Minibinder replacements against bacterial ribosomal protein uL23

A tyrosine on a helix near the N-terminus, close to two acidic residues, marked the site on the target, the bacterial large ribosomal subunit protein uL23. The binder was a helical minibinder of 93 residues. All structures and binding outcomes here were predictions, with no experiment behind them.

Target sequence: MTMTEFDPYAHVVRPVMTERSTGLKEKHNQYVFEVQLGSTKTDIKRAIEHIFKVHVSRVRTMRVGGKFRRFGRNTGYRPDWKKAFVTLKSGETIDLMEQSA

Starting binder: SRRVRRALRRLKRRFQEIADDPDLDNDEKDFLIQQARRRRVRGRLRAFRRKARREGMSEEEYRRERQRALIQARKLAFLARLKVYVQMALRSQ

At the start, binder helix 3 ran from target E5, D7 and Y9 toward M17, L96 and M97, while helix 2 met target R14, F71 and R78. Each variant carried one replacement and was compared with the baseline, the best design up to that point.

V86F replaced a helix 3 valine that rested against target L96 and M97. Predicted binding dropped, and the valine stayed. The phenylalanine touched target M17 and M97 but not L96, while binder K12 gained a hydrogen bond to the backbone of target S100. The ring may have been too bulky for the valine's place.

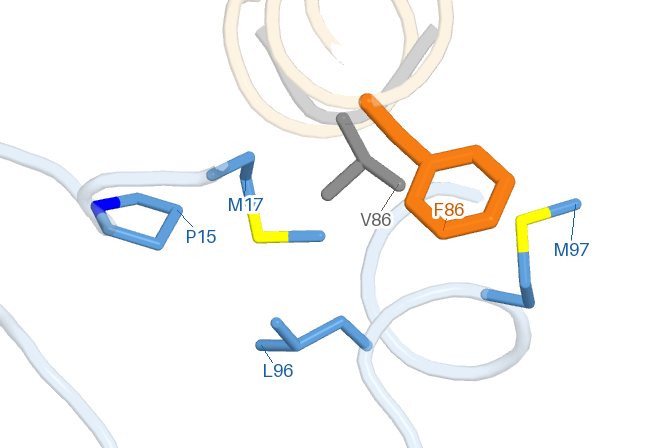
V86F, with the old side chain in gray, the new one in orange and target P15, M17, L96 and M97 in blue. Dashes in these pictures mark polar contacts in a single prediction; the text follows the consensus of the predictions, so the two can differ.

R74L replaced a helix 3 arginine that formed a salt bridge with target D7 and lay against Y9 and A10. The variant was predicted to bind far worse than the baseline and was discarded. It could not be placed on the target with confidence, so its contacts were unknown. A purely hydrophobic side chain may have been poorly suited to the polar surroundings of target D7.

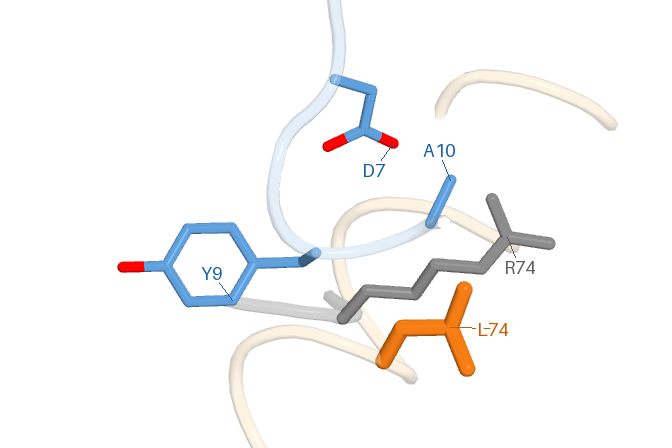
R74L with target D7, Y9 and A10.

K75N changed the neighboring lysine, which leaned on target Y9. The model suggested much lower affinity, and the lysine was retained. Again no reliable bound arrangement emerged. Asparagine may have been too short to lie along the tyrosine ring.

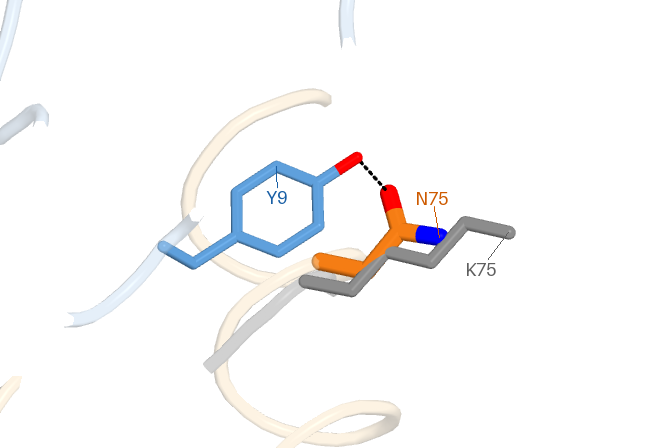
K75N beside target Y9.

D30L replaced a helix 2 aspartate that made salt bridges with target R14 and R78. This variant was expected to stick better and became the baseline. The leucine packed against target R14, while binder F31 lost contact with target T75 and binder F78 with target V13. Covering the nonpolar stem of the arginine was perhaps worth more than pairing with its charge, since salt bridges compete with water.

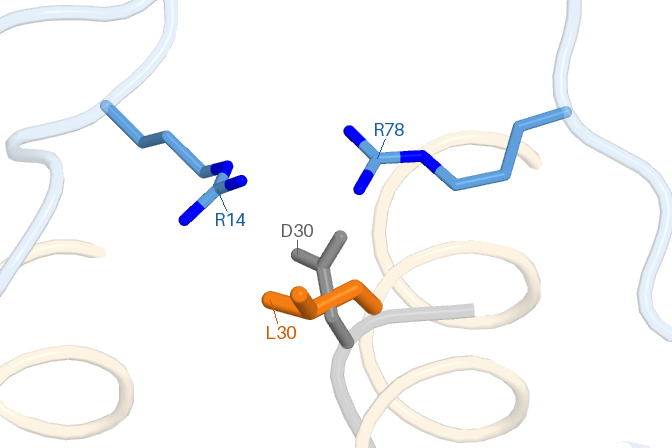
D30L with target R14 and R78.

K83R, made on the D30L baseline, exchanged a helix 3 lysine that touched target S100. Computed binding stayed level, so the lysine remained. The arginine kept that contact, binder K12 hydrogen bonded to the backbone of target A101, and binder L82 and V86 picked up target S100 and M97, respectively. These additions near the target's C-terminus apparently counted for little.

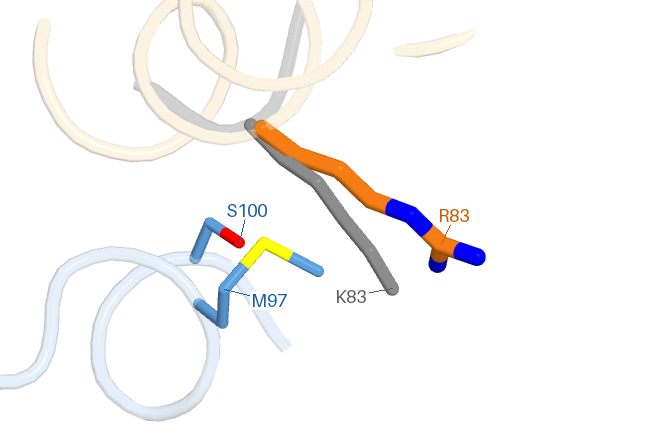
K83R with target M97 and S100.

Q67R replaced a helix 3 glutamine that hydrogen bonded to the backbone of target E5. Modelled binding was on par with the baseline, which stood. The arginine preserved the bond and also touched target T4, suggesting that either side chain could serve as the donor.

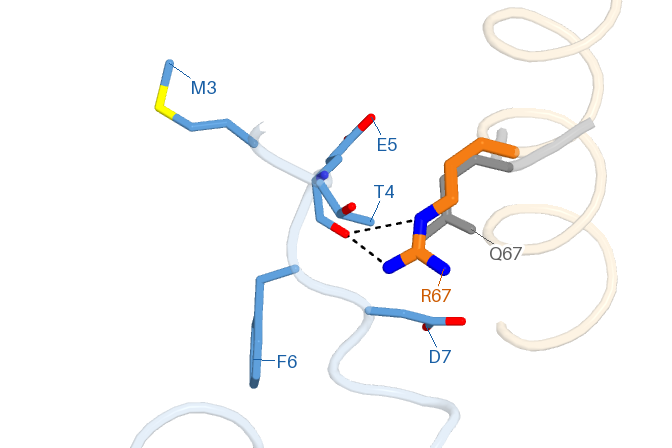
Q67R alongside target M3 through D7.

F31Y added a hydroxyl to a helix 2 phenylalanine that, in this baseline, only grazed target Y77. The model left affinity where it was, and the replacement was dropped. The tyrosine lay against target F71 and binder V86 gained contact with target M97, neither to any evident benefit.

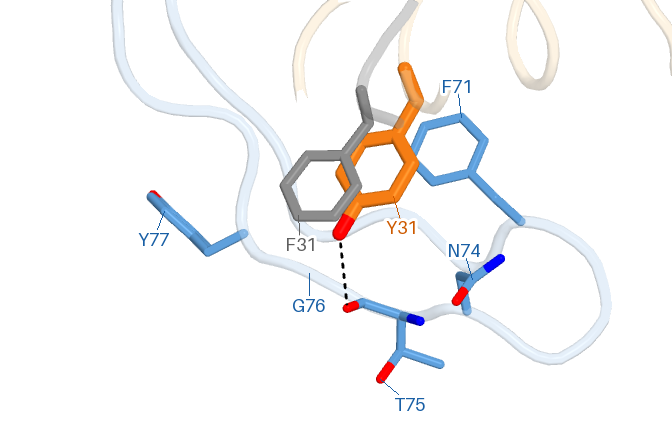
F31Y with target F71 and N74 through Y77.

E28Y replaced a helix 2 glutamate that had no consistent target partner at this stage. The variant was predicted to hold on about as well as the baseline and was not kept. Its ring met target F71, but this aromatic pairing seemed to add little.

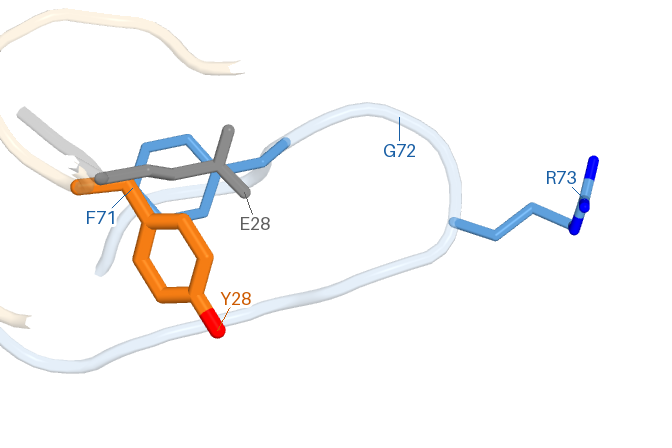
E28Y with target F71, G72 and R73.

D23E lengthened an aspartate in a binder loop that made no lasting contact with the target. Predicted binding held steady, and the baseline was unchanged. The glutamate found no partner either, which probably explained the result.

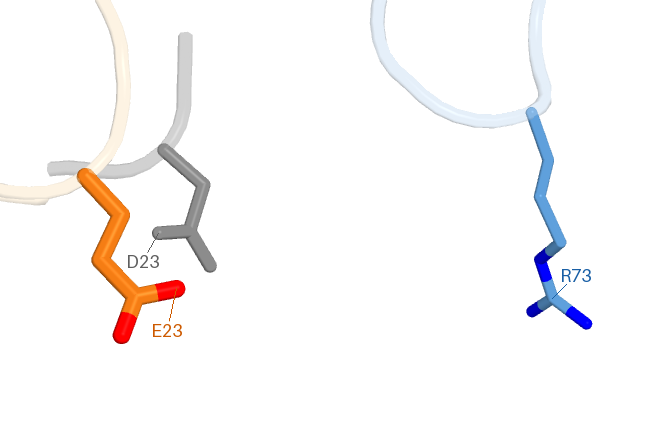
D23E with target R73.

R81S shortened a helix 3 arginine that hydrogen bonded to the backbone of target V13. In computed binding the variant was superior, and it became the baseline, now carrying both D30L and R81S. The serine itself did not consistently reach the target. Instead, binder R37 took over the bond to the V13 backbone, binder F78 regained target V13, and binder V86 touched target M97. Removing the long side chain may have made room for R37 and let the helix settle closer.

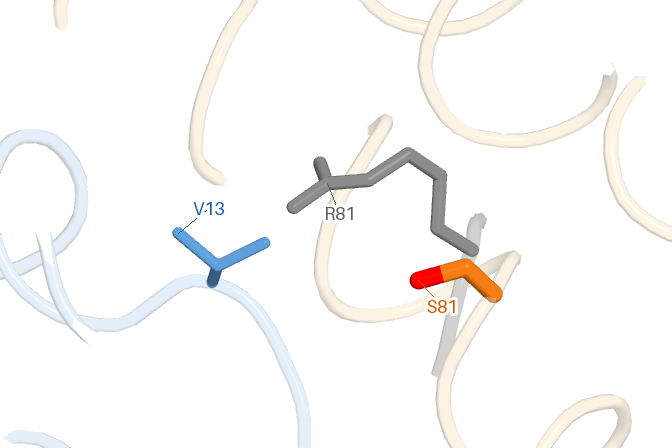
R81S with target V13.

R74D reversed the charge of the binder arginine that still paired with target D7 and touched Y9 and A10. The model suggested about the same affinity, and the arginine stayed. The aspartate packed against target D7 and Y9, despite sharing the charge of D7. Binder Q67 gained packing with target E5, while binder F78, L82 and Y85 lost target V13, Q99 and P15, respectively. The salt bridge thus looked dispensable here. Polarity may have been what leucine lacked, although R74L was tested on an earlier baseline.

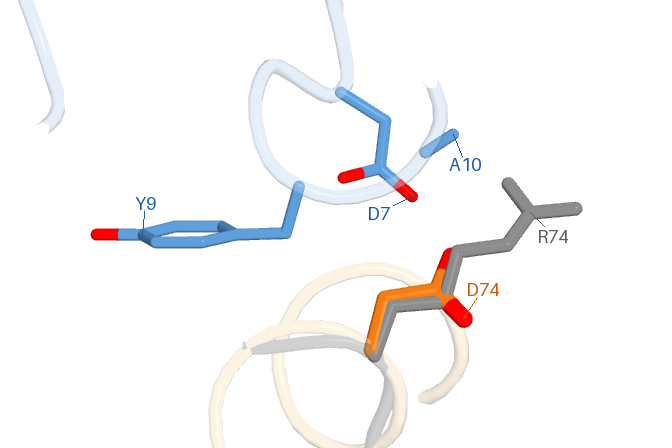
R74D with target D7, Y9 and A10.

D23E was repeated on the new baseline, where the loop aspartate still lacked a target partner. The variant was expected to stick equally well and was set aside. The glutamate stayed clear of the interface, and a new contact between binder K83 and target M97 made no apparent difference.

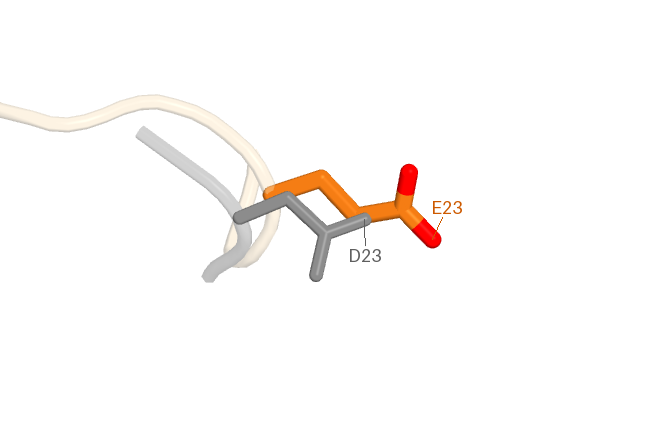
D23E, with no target residue near enough to be drawn.

F31Y was also repeated, with the binder phenylalanine now resting on target F71. Modelled binding stayed level, and the phenylalanine remained. The tyrosine made the same contact, so the hydroxyl appeared to contribute nothing.

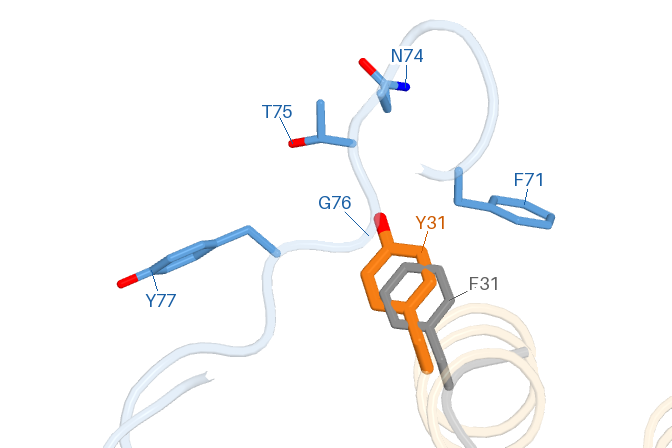
F31Y near target F71 and N74 through Y77.

E28T replaced the helix 2 glutamate, which by now touched target F71 and hydrogen bonded to the backbone of G72. The variant was predicted to be on par with the baseline and was not adopted. The threonine held neither contact, which suggested that both were peripheral.

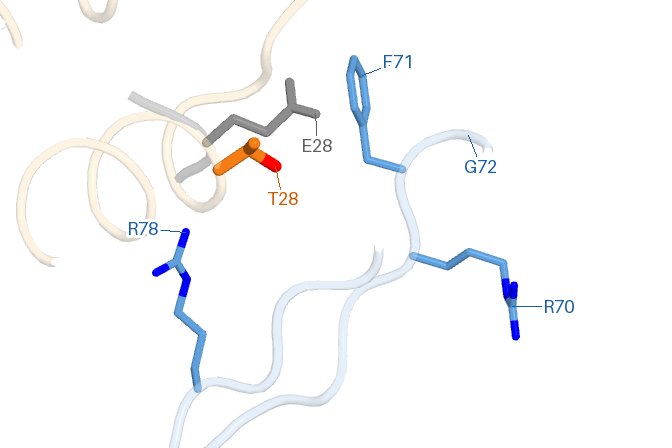
E28T with target R70, F71, G72 and R78.

K75E reversed the charge of the binder lysine lying against target Y9. The model put affinity about where it had been, and the lysine stayed. The glutamate both packed against Y9 and hydrogen bonded to it. Read alongside K75N, this hinted that reach mattered more than charge, though the baselines differed.

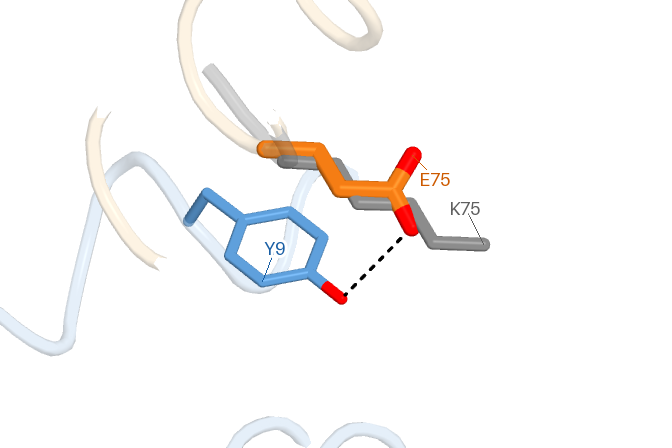
K75E beside target Y9.

L30I swapped the helix 2 leucine on target R14 for its isomer. The variant was computed to stick as well as the baseline, so the leucine was retained. The isoleucine also lay against R14, consistent with a preference for nonpolar surface more than for an exact shape.

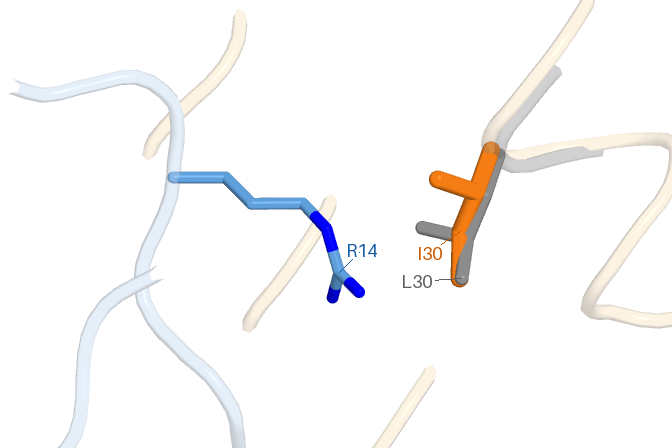
L30I beside target R14.

Q67K replaced the helix 3 glutamine, which in this baseline touched target T4 and bonded to the backbone of E5. Predicted binding was essentially unchanged, and the baseline stood. The lysine only brushed E5, while binder K83 bonded to the backbone of target M97 and binder Q87 packed against that methionine. Either those gains offset the loss or the original bond mattered little.

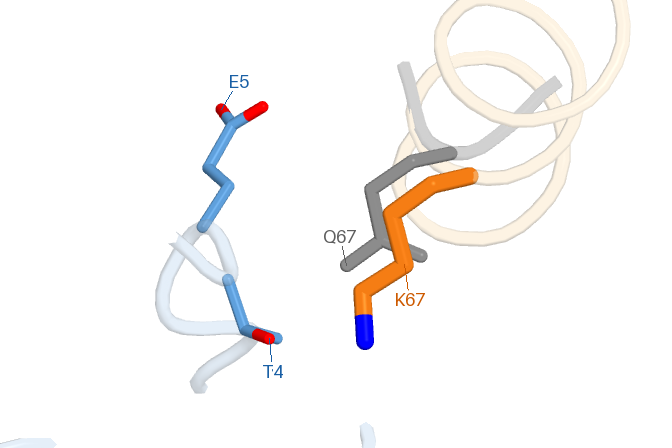
Q67K with target T4 and E5.

Q67R revisited the same glutamine, with its contacts to target T4 and E5. Modelled binding again matched the baseline, and the glutamine stayed. The arginine kept the backbone bond to E5 without touching T4, and binder K83 gained contact with target M97. The position seemed tolerant of long polar side chains.

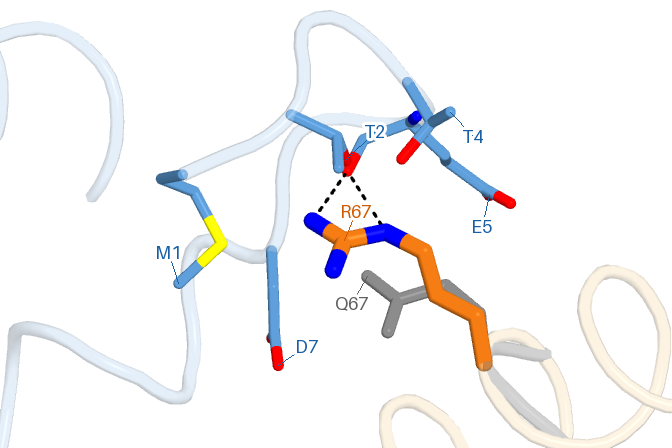
Q67R with target M1, T2, T4, E5 and D7.

The best design overall carried D30L and R81S. It was predicted to bind far better than the starting binder, and its interface was modelled with confidence.

Final binder: SRRVRRALRRLKRRFQEIADDPDLDNDEKLFLIQQARRRRVRGRLRAFRRKARREGMSEEEYRRERQRALIQARKLAFLASLKVYVQMALRSQ

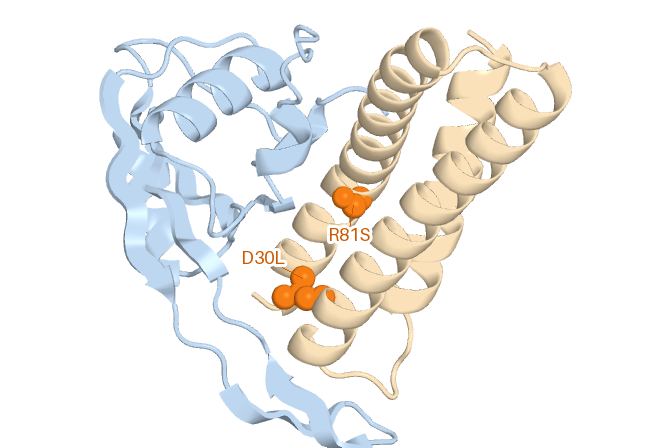
The final complex, with the target in pale blue, the binder in pale orange and the D30L and R81S side chains as orange spheres.

The predictions favored a binder that laid a largely hydrophobic face of helix 3 along uL23. Binder F78 sat among target Y9, V12, V13, I51 and F52, binder L82 and Y85 met target P15, and binder A89 met target M17. These positions were never varied, so their importance was inferred from contacts alone. The same held for the polar links from binder D27 to target R69 and R78, and from binder Q34 to target E34.

Among the varied binder positions, the predictions favored leucine or isoleucine over aspartate at 30, against target R14, and a small serine over arginine at 81, with binder R37 bonding to the target V13 backbone. Near target Y9 they accepted either charge at 74 and a long side chain of either charge at 75. The choices to avoid were leucine at 74, asparagine at 75 and phenylalanine in place of the compact valine at 86. The replacements tried at 23, 28, 31, 67 and 83 left predicted binding level, even when they added contacts.